# Fitting an antibody to a CHRD domain, one mutation at a time

The target is a CHRD domain-containing protein from Acetobacteraceae.

Target sequence: MPLSGAQQVPPLQIPGGGTAKLTYDPSTRVVTWSITYSGLSSPVTMAHFHGPVPEGKNAPVVLWLTKRNELGPSPITGRATLTPAQAEQFTKGLWYVNVHTQDNPAGEIRGQVVWPKA

Starting antibody, heavy and light variable domains, each numbered sequentially: VH: QVQLVESGGGLVKPGGSLRLSCVSSGFDSDNYLISWVRQAPGGGLEWVANIYLSDGLEYYVDSVKGRFTSSRDNTKNSLFLQLNSLRAEDTGIYYCTRENSRKNNWGQGTLVTVSS VL: DVVLTQSPLSLPVILGQPASISCRSSQSPPESLAALFMNWFQQRPGQSPRRLIYKASNRDSGVPERFSGSGSGTDFTLEISRVEAEDVGIYYCMQNLADSWTFGQGTKVEIK

Co-folded model of the target and the binder:
Amino acid sequence: MPLSGAQQVPPLQIPGGGTAKLTYDPSTRVVTWSITYSGLSSPVTMAHFHGPVPEGKNAPVVLWLTKRNELGPSPITGRATLTPAQAEQFTKGLWYVNVHTQDNPAGEIRGQVVWPKA
Amino acid sequence: QVQLVESGGGLVKPGGSLRLSCVSSGFDSDNYLISWVRQAPGGGLEWVANIYLSDGLEYYVDSVKGRFTSSRDNTKNSLFLQLNSLRAEDTGIYYCTRENSRKNNWGQGTLVTVSS
Amino acid sequence: DVVLTQSPLSLPVILGQPASISCRSSQSPPESLAALFMNWFQQRPGQSPRRLIYKASNRDSGVPERFSGSGSGTDFTLEISRVEAEDVGIYYCMQNLADSWTFGQGTKVEIK
């Protein structure tokens, strides 16, 4: 799924972007992620899943995608097991990825999770 | 020029509480980090808290965790720092500061004195 | 936890002469990124802190050219090429990580 400044709330006009590649196994509730990015204003300081909200709204952090004090990871990778409540929100597309940078501490690129039917 | 104004300091006994405010003029606070920094009398600067208003993240120095909390009023122009279970070592001038895209602004501070 | 150690802690200076303040970090962000998080502040007597340098070497708006910053990894330096009377005060290095800030102990600069 694409990550862009235009998806921020409010939108940012920035040249950089990224892609979040997500996998999810419904039987184990394990999500994996691999996030790539380029052309950002400054180093990545943190990244998260946020929710539950539809596209166009801001929400609190629900899951960390980066480790504490991890700066400038490329790609951002990891895995986690979701609770049943988290899996329901995730599969309903109520989460978004937000990537924070030094110069945009509230977030620089963002993308709503789209969960395709198998 | 952006101005930040702290208020709510005062004299309080150990174990007491105060509520500090940081009021911002003329700016949208959605894309800013708000930080609290304190300075004991005759001492250096000590970081207290980082508050990310847009996503609700809050970080505190270990010595104040569980005692200090942050809130925002409905007008969105004010950030509050609630100081609970105050100790003598919390005495000092409390500054709020604001940071975005390499801009950095500080208020003039508000004095908190914790004394019997 | 990161500790920033400044040297010297007291720096008597002569007007018109150079001055230098060191800051050493107990831990480093990745080498290529370390400088991006280093800042220098000045606090004149009775005033709020003012940022002089961000990202190790960038002067903030309105900061005189006599102030310069340098360094990488764990070792950083603030230099004043020609000290003026208005430079009296306390200088702090600071690392601004997203989840915590750390200040050095401060260096008091005063005229001999």

Structures and outcomes alike are computed, not measured: each effect comes from comparing modelled interfaces.

## Round 1: heavy S54D

Explain how heavy S54D, in CDR-H2, changes binding to the target relative to the template, here the starting antibody.

Prediction: It erodes binding, and by a large margin. The template is unchanged.

In the template, heavy Ser54 only grazes Asn58 and Ala106 of the target. With Asp54, the model no longer settles on a trustworthy placement of the antibody, so there are no new contacts to interpret. The mutation swaps a small neutral side chain for a negatively charged one, but such slight contacts don't explain so large a drop.

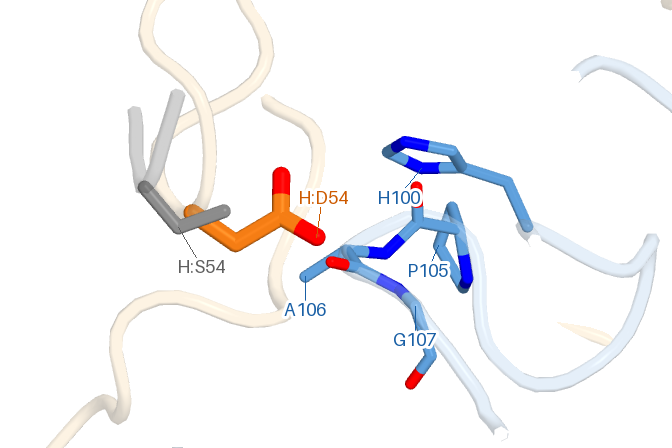
Heavy S54D laid onto the template's pose, with the old side chain in gray, the new one in orange and target residues His100, Pro105, Ala106 and Gly107 in blue. Each close-up shows one of several predicted models, with close polar atoms joined by dashes; the text goes by what most predictions agree on, which may be fewer bonds.

## Round 2: heavy D55L

After heavy D55L, one position further along CDR-H2, how well does this binder bind?

Prediction: Probably about as well as before. The template keeps Asp55.

Heavy Asp55 rests against target His50, while Leu55 rests against His100 instead. Elsewhere, heavy Asn100 gains contact with Pro105, but heavy Leu33 loses its contact with that proline and heavy Tyr59 lets go of Trp64. The likely reading is that these gains and losses roughly cancel, with one histidine neighbor traded for another.

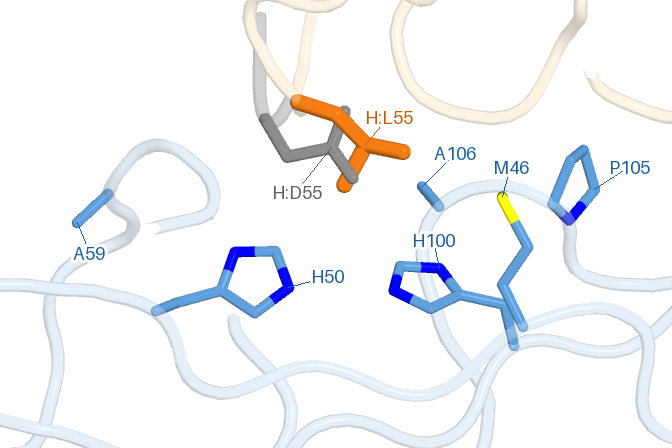
Heavy D55L beside target residues Met46, His50, Ala59, His100, Pro105 and Ala106.

## Round 3: heavy Y52W

True or false: heavy Y52W, in CDR-H2, makes the binder a weaker binder of the target.

Prediction: True, it becomes much weaker. The template keeps Tyr52.

Heavy Tyr52 lies against Met46 and Pro105 of the target. Tryptophan is also aromatic, but it is larger and lacks tyrosine's hydroxyl group. The model finds no dependable arrangement for the Trp52 variant. Perhaps the extra bulk is hard to fit here, though without a reliable pose that remains a guess.

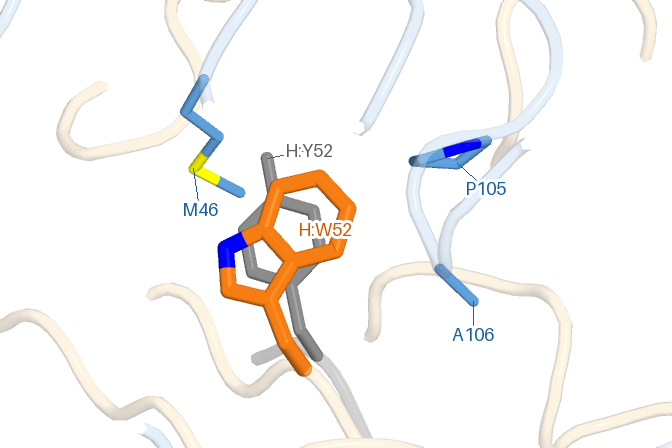
Heavy Y52W beside target residues Met46, Pro105 and Ala106.

## Round 4: light L97P

Statement: light L97P, in CDR-L3, would impair recognition of the target. True?

Prediction: True, recognition would be severely impaired. Leu97 stays in the template.

Light Leu97 has only a passing contact with target Asn69, so there is little direct binding to lose. Yet with Pro97 the model cannot place the complex with any confidence. Proline restricts the backbone more than other residues do, so the harm may come through the shape of the loop rather than through the missing leucine side chain.

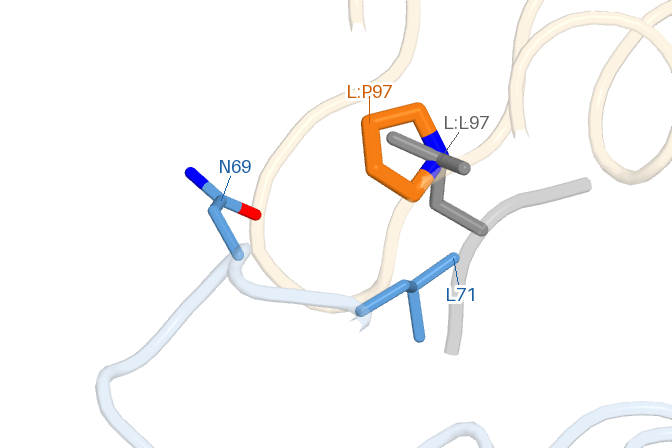
Light L97P beside target residues Asn69 and Leu71.

## Round 5: light L36Y

I would be grateful to learn whether the light L36Y variant, changed in CDR-L1, is expected to keep, gain or lose binding to the target.

Prediction: Likely to gain binding. Tyr36 is carried forward into the template.

Light Leu36 packs against target Pro43, and its backbone hydrogen-bonds to Gln102. Tyr36 preserves both contacts. Around it, heavy Leu57 gains contact with Trp64 and light Phe37 with Pro43. In exchange, heavy Ser101 loses a hydrogen bond to the backbone of Asp103, and light Ala98 loses Met46. A plausible reason for the gain is that tyrosine's larger aromatic side chain offers Pro43 a broader surface.

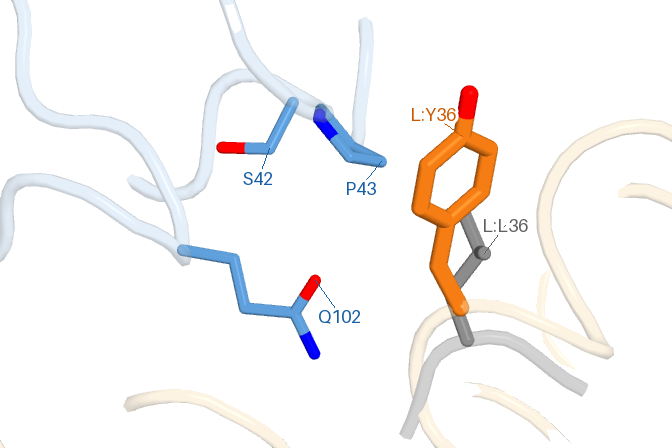
Light L36Y beside target residues Ser42, Pro43 and Gln102.

## Round 6: heavy S101D

Determine whether the heavy S101D variant, changed in CDR-H3, retains, exceeds or falls short of the binding of the template.

Prediction: It falls far short of it. The template keeps Ser101.

Heavy Ser101 sits directly against Asp103 of the target. Asp101 would bring a second negative charge to that spot, and the model gives no reliable pose for the result. Repulsion between like charges is the likely cause.

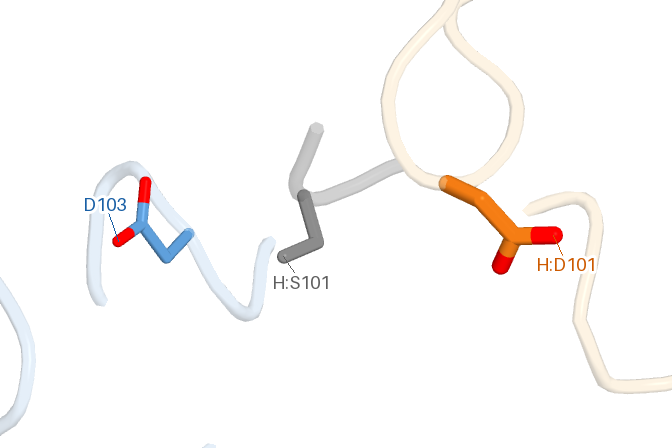
Heavy S101D laid onto the template's pose, beside target residue Asp103.

## Round 7: heavy L33I

Explain how heavy L33I, in CDR-H1, changes binding to the target.

Prediction: It boosts binding. Ile33 joins the template.

Heavy Leu33 merely brushes target Pro105, whereas Ile33 packs against it. Nearby, heavy Asn31 now hydrogen-bonds to Asn104 and to the backbone of Ala106, and also packs on Asn104. Leucine and isoleucine are equally greasy and equal in size, differing only in where they branch. The gain therefore probably reflects a better fit, both at Pro105 and for the neighboring asparagine.

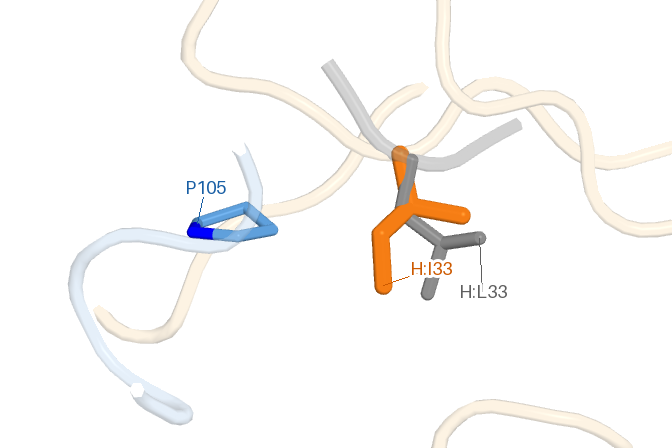
Heavy L33I beside target residue Pro105.

## Round 8: heavy N31T

After heavy N31T, in CDR-H1, how well does this binder bind?

Prediction: Probably less well than before. Asn31 stays in the template.

Heavy Asn31 hydrogen-bonds to target Asn104 and to the backbone of Ala106, and packs on both residues. Thr31 has none of these contacts and rests on Pro10 instead. Light Tyr36 picks up contact with Ser42, which does not seem to compensate. Losing the polar links made by asparagine is the likely cost.

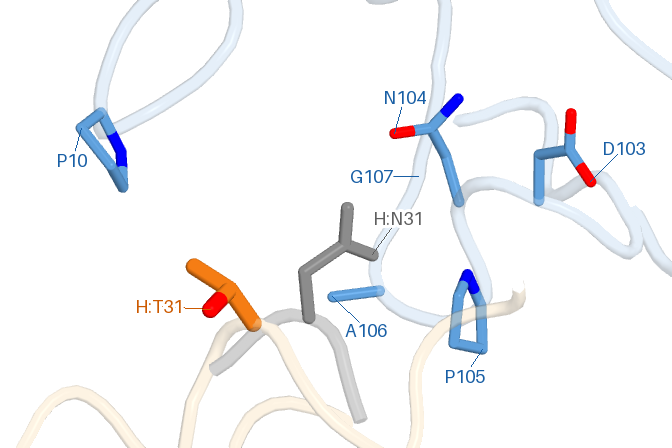
Heavy N31T beside target residues Pro10, Asp103, Asn104, Pro105, Ala106 and Gly107.

## Round 9: light L97T

True or false: light L97T, in CDR-L3, makes the binder a weaker binder of the target.

Prediction: False; its binding barely shifts. The template keeps Leu97.

Light Leu97 lightly touches Asn69 and Leu71 of the target, and Thr97 still touches Leu71. Next door, light Ala98 gains contact with Met46. Because the side chain at position 97 does so little at the interface, exchanging a greasy one for a smaller, more polar one plausibly costs little.

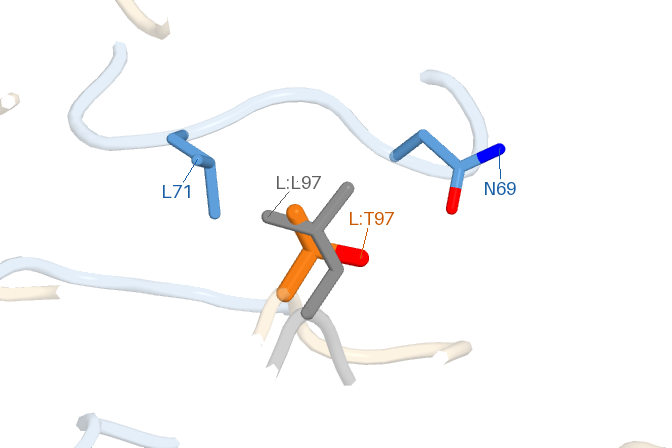
Light L97T beside target residues Asn69 and Leu71.

## Round 10: light A98V

Statement: light A98V, in CDR-L3, would impair recognition of the target. True?

Prediction: Not true; recognition would improve. Val98 is carried forward.

Light Ala98 just reaches target Thr45. Val98 packs against both Thr45 and Met46, while over on the heavy chain Asp55 gains contact with Val61. Valine is larger than alanine and still nonpolar, so it probably fills space beside Met46 that alanine leaves open.

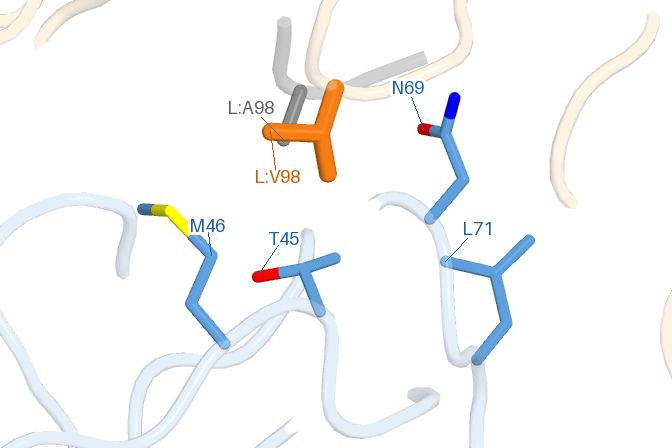
Light A98V beside target residues Thr45, Met46, Asn69 and Leu71.

## Round 11: heavy S54D

I would be grateful to learn whether the heavy S54D variant, now built on the updated template, is expected to keep, gain or lose binding to the target.

Prediction: Likely to keep it. The template retains Ser54.

Here heavy Ser54 packs on target Ala106. Asp54 gives that up for faint contacts with Asn58, Ala59 and Pro60, and light Val98 loses Met46. The same mutation was predicted to be very damaging in the starting antibody. The improved surroundings may make it easier to tolerate, but the contacts don't show why.

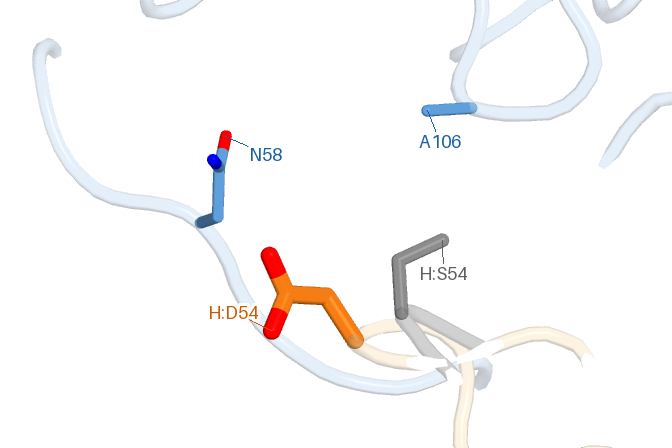
Heavy S54D on the updated template, beside target residues Asn58 and Ala106.

## Round 12: heavy N31D

Determine whether the heavy N31D variant, changed in CDR-H1, retains, exceeds or falls short of the binding of the template.

Prediction: It falls short of it. Asn31 remains.

Asp31 is close to asparagine in size and keeps part of its role: it still packs on target Ala106 and hydrogen-bonds to that residue's backbone. What disappears is the contact with Asn104, both the hydrogen bond and the packing. That loss probably accounts for the weaker prediction.

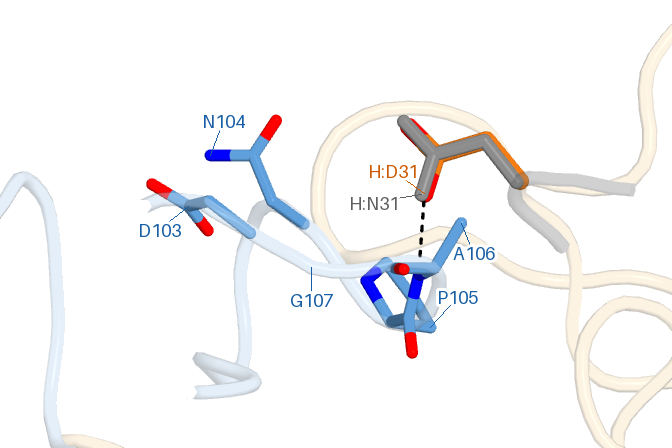
Heavy N31D beside target residues Asp103, Asn104, Pro105, Ala106 and Gly107.

## Round 13: heavy N31Y

Explain how heavy N31Y, at the same CDR-H1 position, changes binding to the target.

Prediction: It erodes binding. The template holds on to Asn31.

Tyr31 keeps no more than a light touch on target Ala106. The hydrogen bonds to Asn104 and to the backbone of Ala106 are gone. Tyrosine is much bulkier than asparagine, and its size probably does not suit a place where the smaller side chain makes close polar contacts.

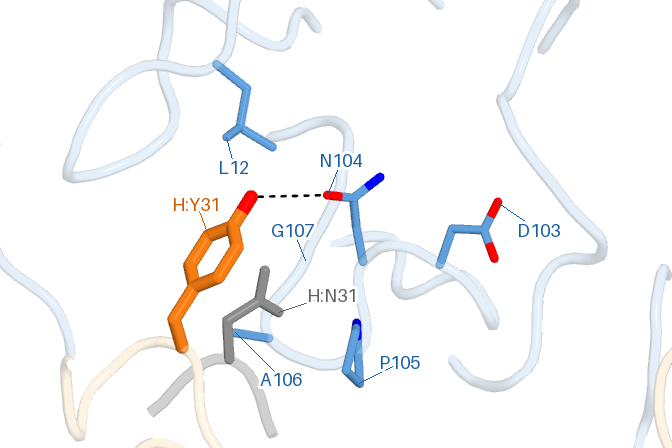
Heavy N31Y beside target residues Leu12, Asp103, Asn104, Pro105, Ala106 and Gly107.

## Round 14: light K55L

After light K55L, in CDR-L2, how well does this binder bind?

Prediction: Probably far less well than before. The template keeps Lys55.

Light Lys55 forms a salt bridge with target Asp103. Leu55 cannot, and packs on Pro43 instead. Heavy Asn100 moves in on Asp103, hydrogen-bonding to its backbone, and heavy Tyr59 gains Arg68. On the light chain, however, Pro29 loses Leu71, Leu33 loses Pro43 and Phe37 loses Thr45. The missing positive charge opposite Asp103 is the likeliest main cause.

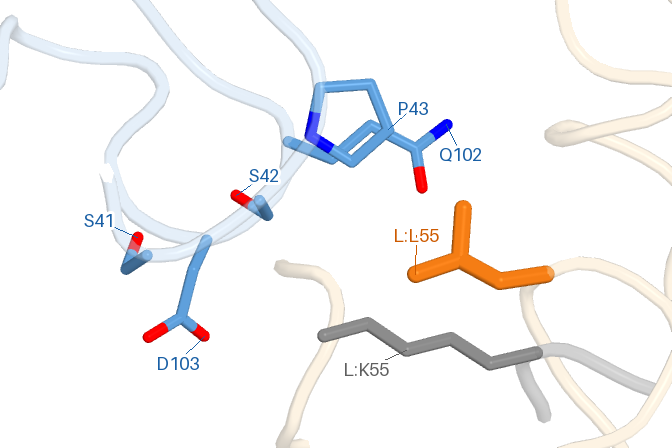
Light K55L beside target residues Ser41, Ser42, Pro43, Gln102 and Asp103.

## Round 15: heavy Y32R

True or false: heavy Y32R, in CDR-H1, makes the binder a weaker binder of the target.

Prediction: False; its binding barely shifts. Tyr32 stays in the template.

Heavy Tyr32 only skims target Pro105, and Arg32 has no lasting contact with the target. Neighboring Asn31 loses its hydrogen bonds to Asn104 and the backbone of Ala106. Meanwhile, heavy Asp55 gains His50, light Tyr36 gains Ser42, and light Asn96 gains a hydrogen bond to Gln102. These new contacts may offset what Asn31 gives up.

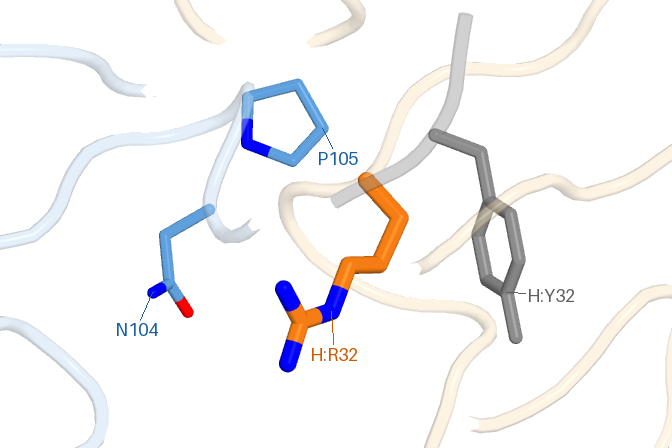
Heavy Y32R beside target residues Asn104 and Pro105.

## The final design

The best design overall carries light L36Y/A98V and heavy L33I, and its binding is predicted to be far better than that of the starting antibody.

Final antibody: VH: QVQLVESGGGLVKPGGSLRLSCVSSGFDSDNYIISWVRQAPGGGLEWVANIYLSDGLEYYVDSVKGRFTSSRDNTKNSLFLQLNSLRAEDTGIYYCTRENSRKNNWGQGTLVTVSS VL: DVVLTQSPLSLPVILGQPASISCRSSQSPPESLAAYFMNWFQQRPGQSPRRLIYKASNRDSGVPERFSGSGSGTDFTLEISRVEAEDVGIYYCMQNLVDSWTFGQGTKVEIK

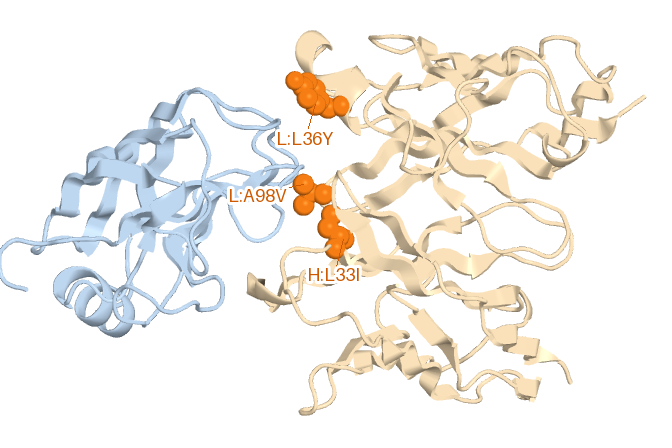
The whole final complex, with the target in pale blue, the antibody in pale orange and the side chains that differ from the start shown as orange spheres.

## What this target wants from a binder

The predictions favor a binder that meets Asp103 of the target with positive charge and never with negative. Light Lys55 fills that role, and replacing it with leucine is predicted to be very costly. Heavy position 101, which also faces Asp103, favors a small neutral serine over aspartate.

Around Pro43, Thr45, Met46 and Pro105, the predictions favor nonpolar or aromatic side chains that fit closely. Tyrosine at light 36, valine at light 98 and isoleucine at heavy 33 each improve the prediction on their own. Size has limits, though: at heavy 52, tyrosine is favored and tryptophan is predicted to do great harm.

Heavy position 31 favors asparagine, which links to Asn104 and Ala106. Threonine, aspartate and tyrosine all fall short there. Still, heavy Y32R loses the same links with little predicted change, so other contacts can sometimes make up for them.

Some positions are more forgiving. Light 97 accepts leucine or threonine, but proline is best avoided. Heavy 55 accepts aspartate or leucine. Heavy 54 is safest as serine, since aspartate ranges from very damaging to neutral depending on the template.

Finally, light Phe37, packed among Pro43, Thr45, Leu71 and Gln102, and light Asp99, in a salt bridge with Arg68, look like useful modelled anchors. Neither was mutated, so their importance is inferred from contacts alone.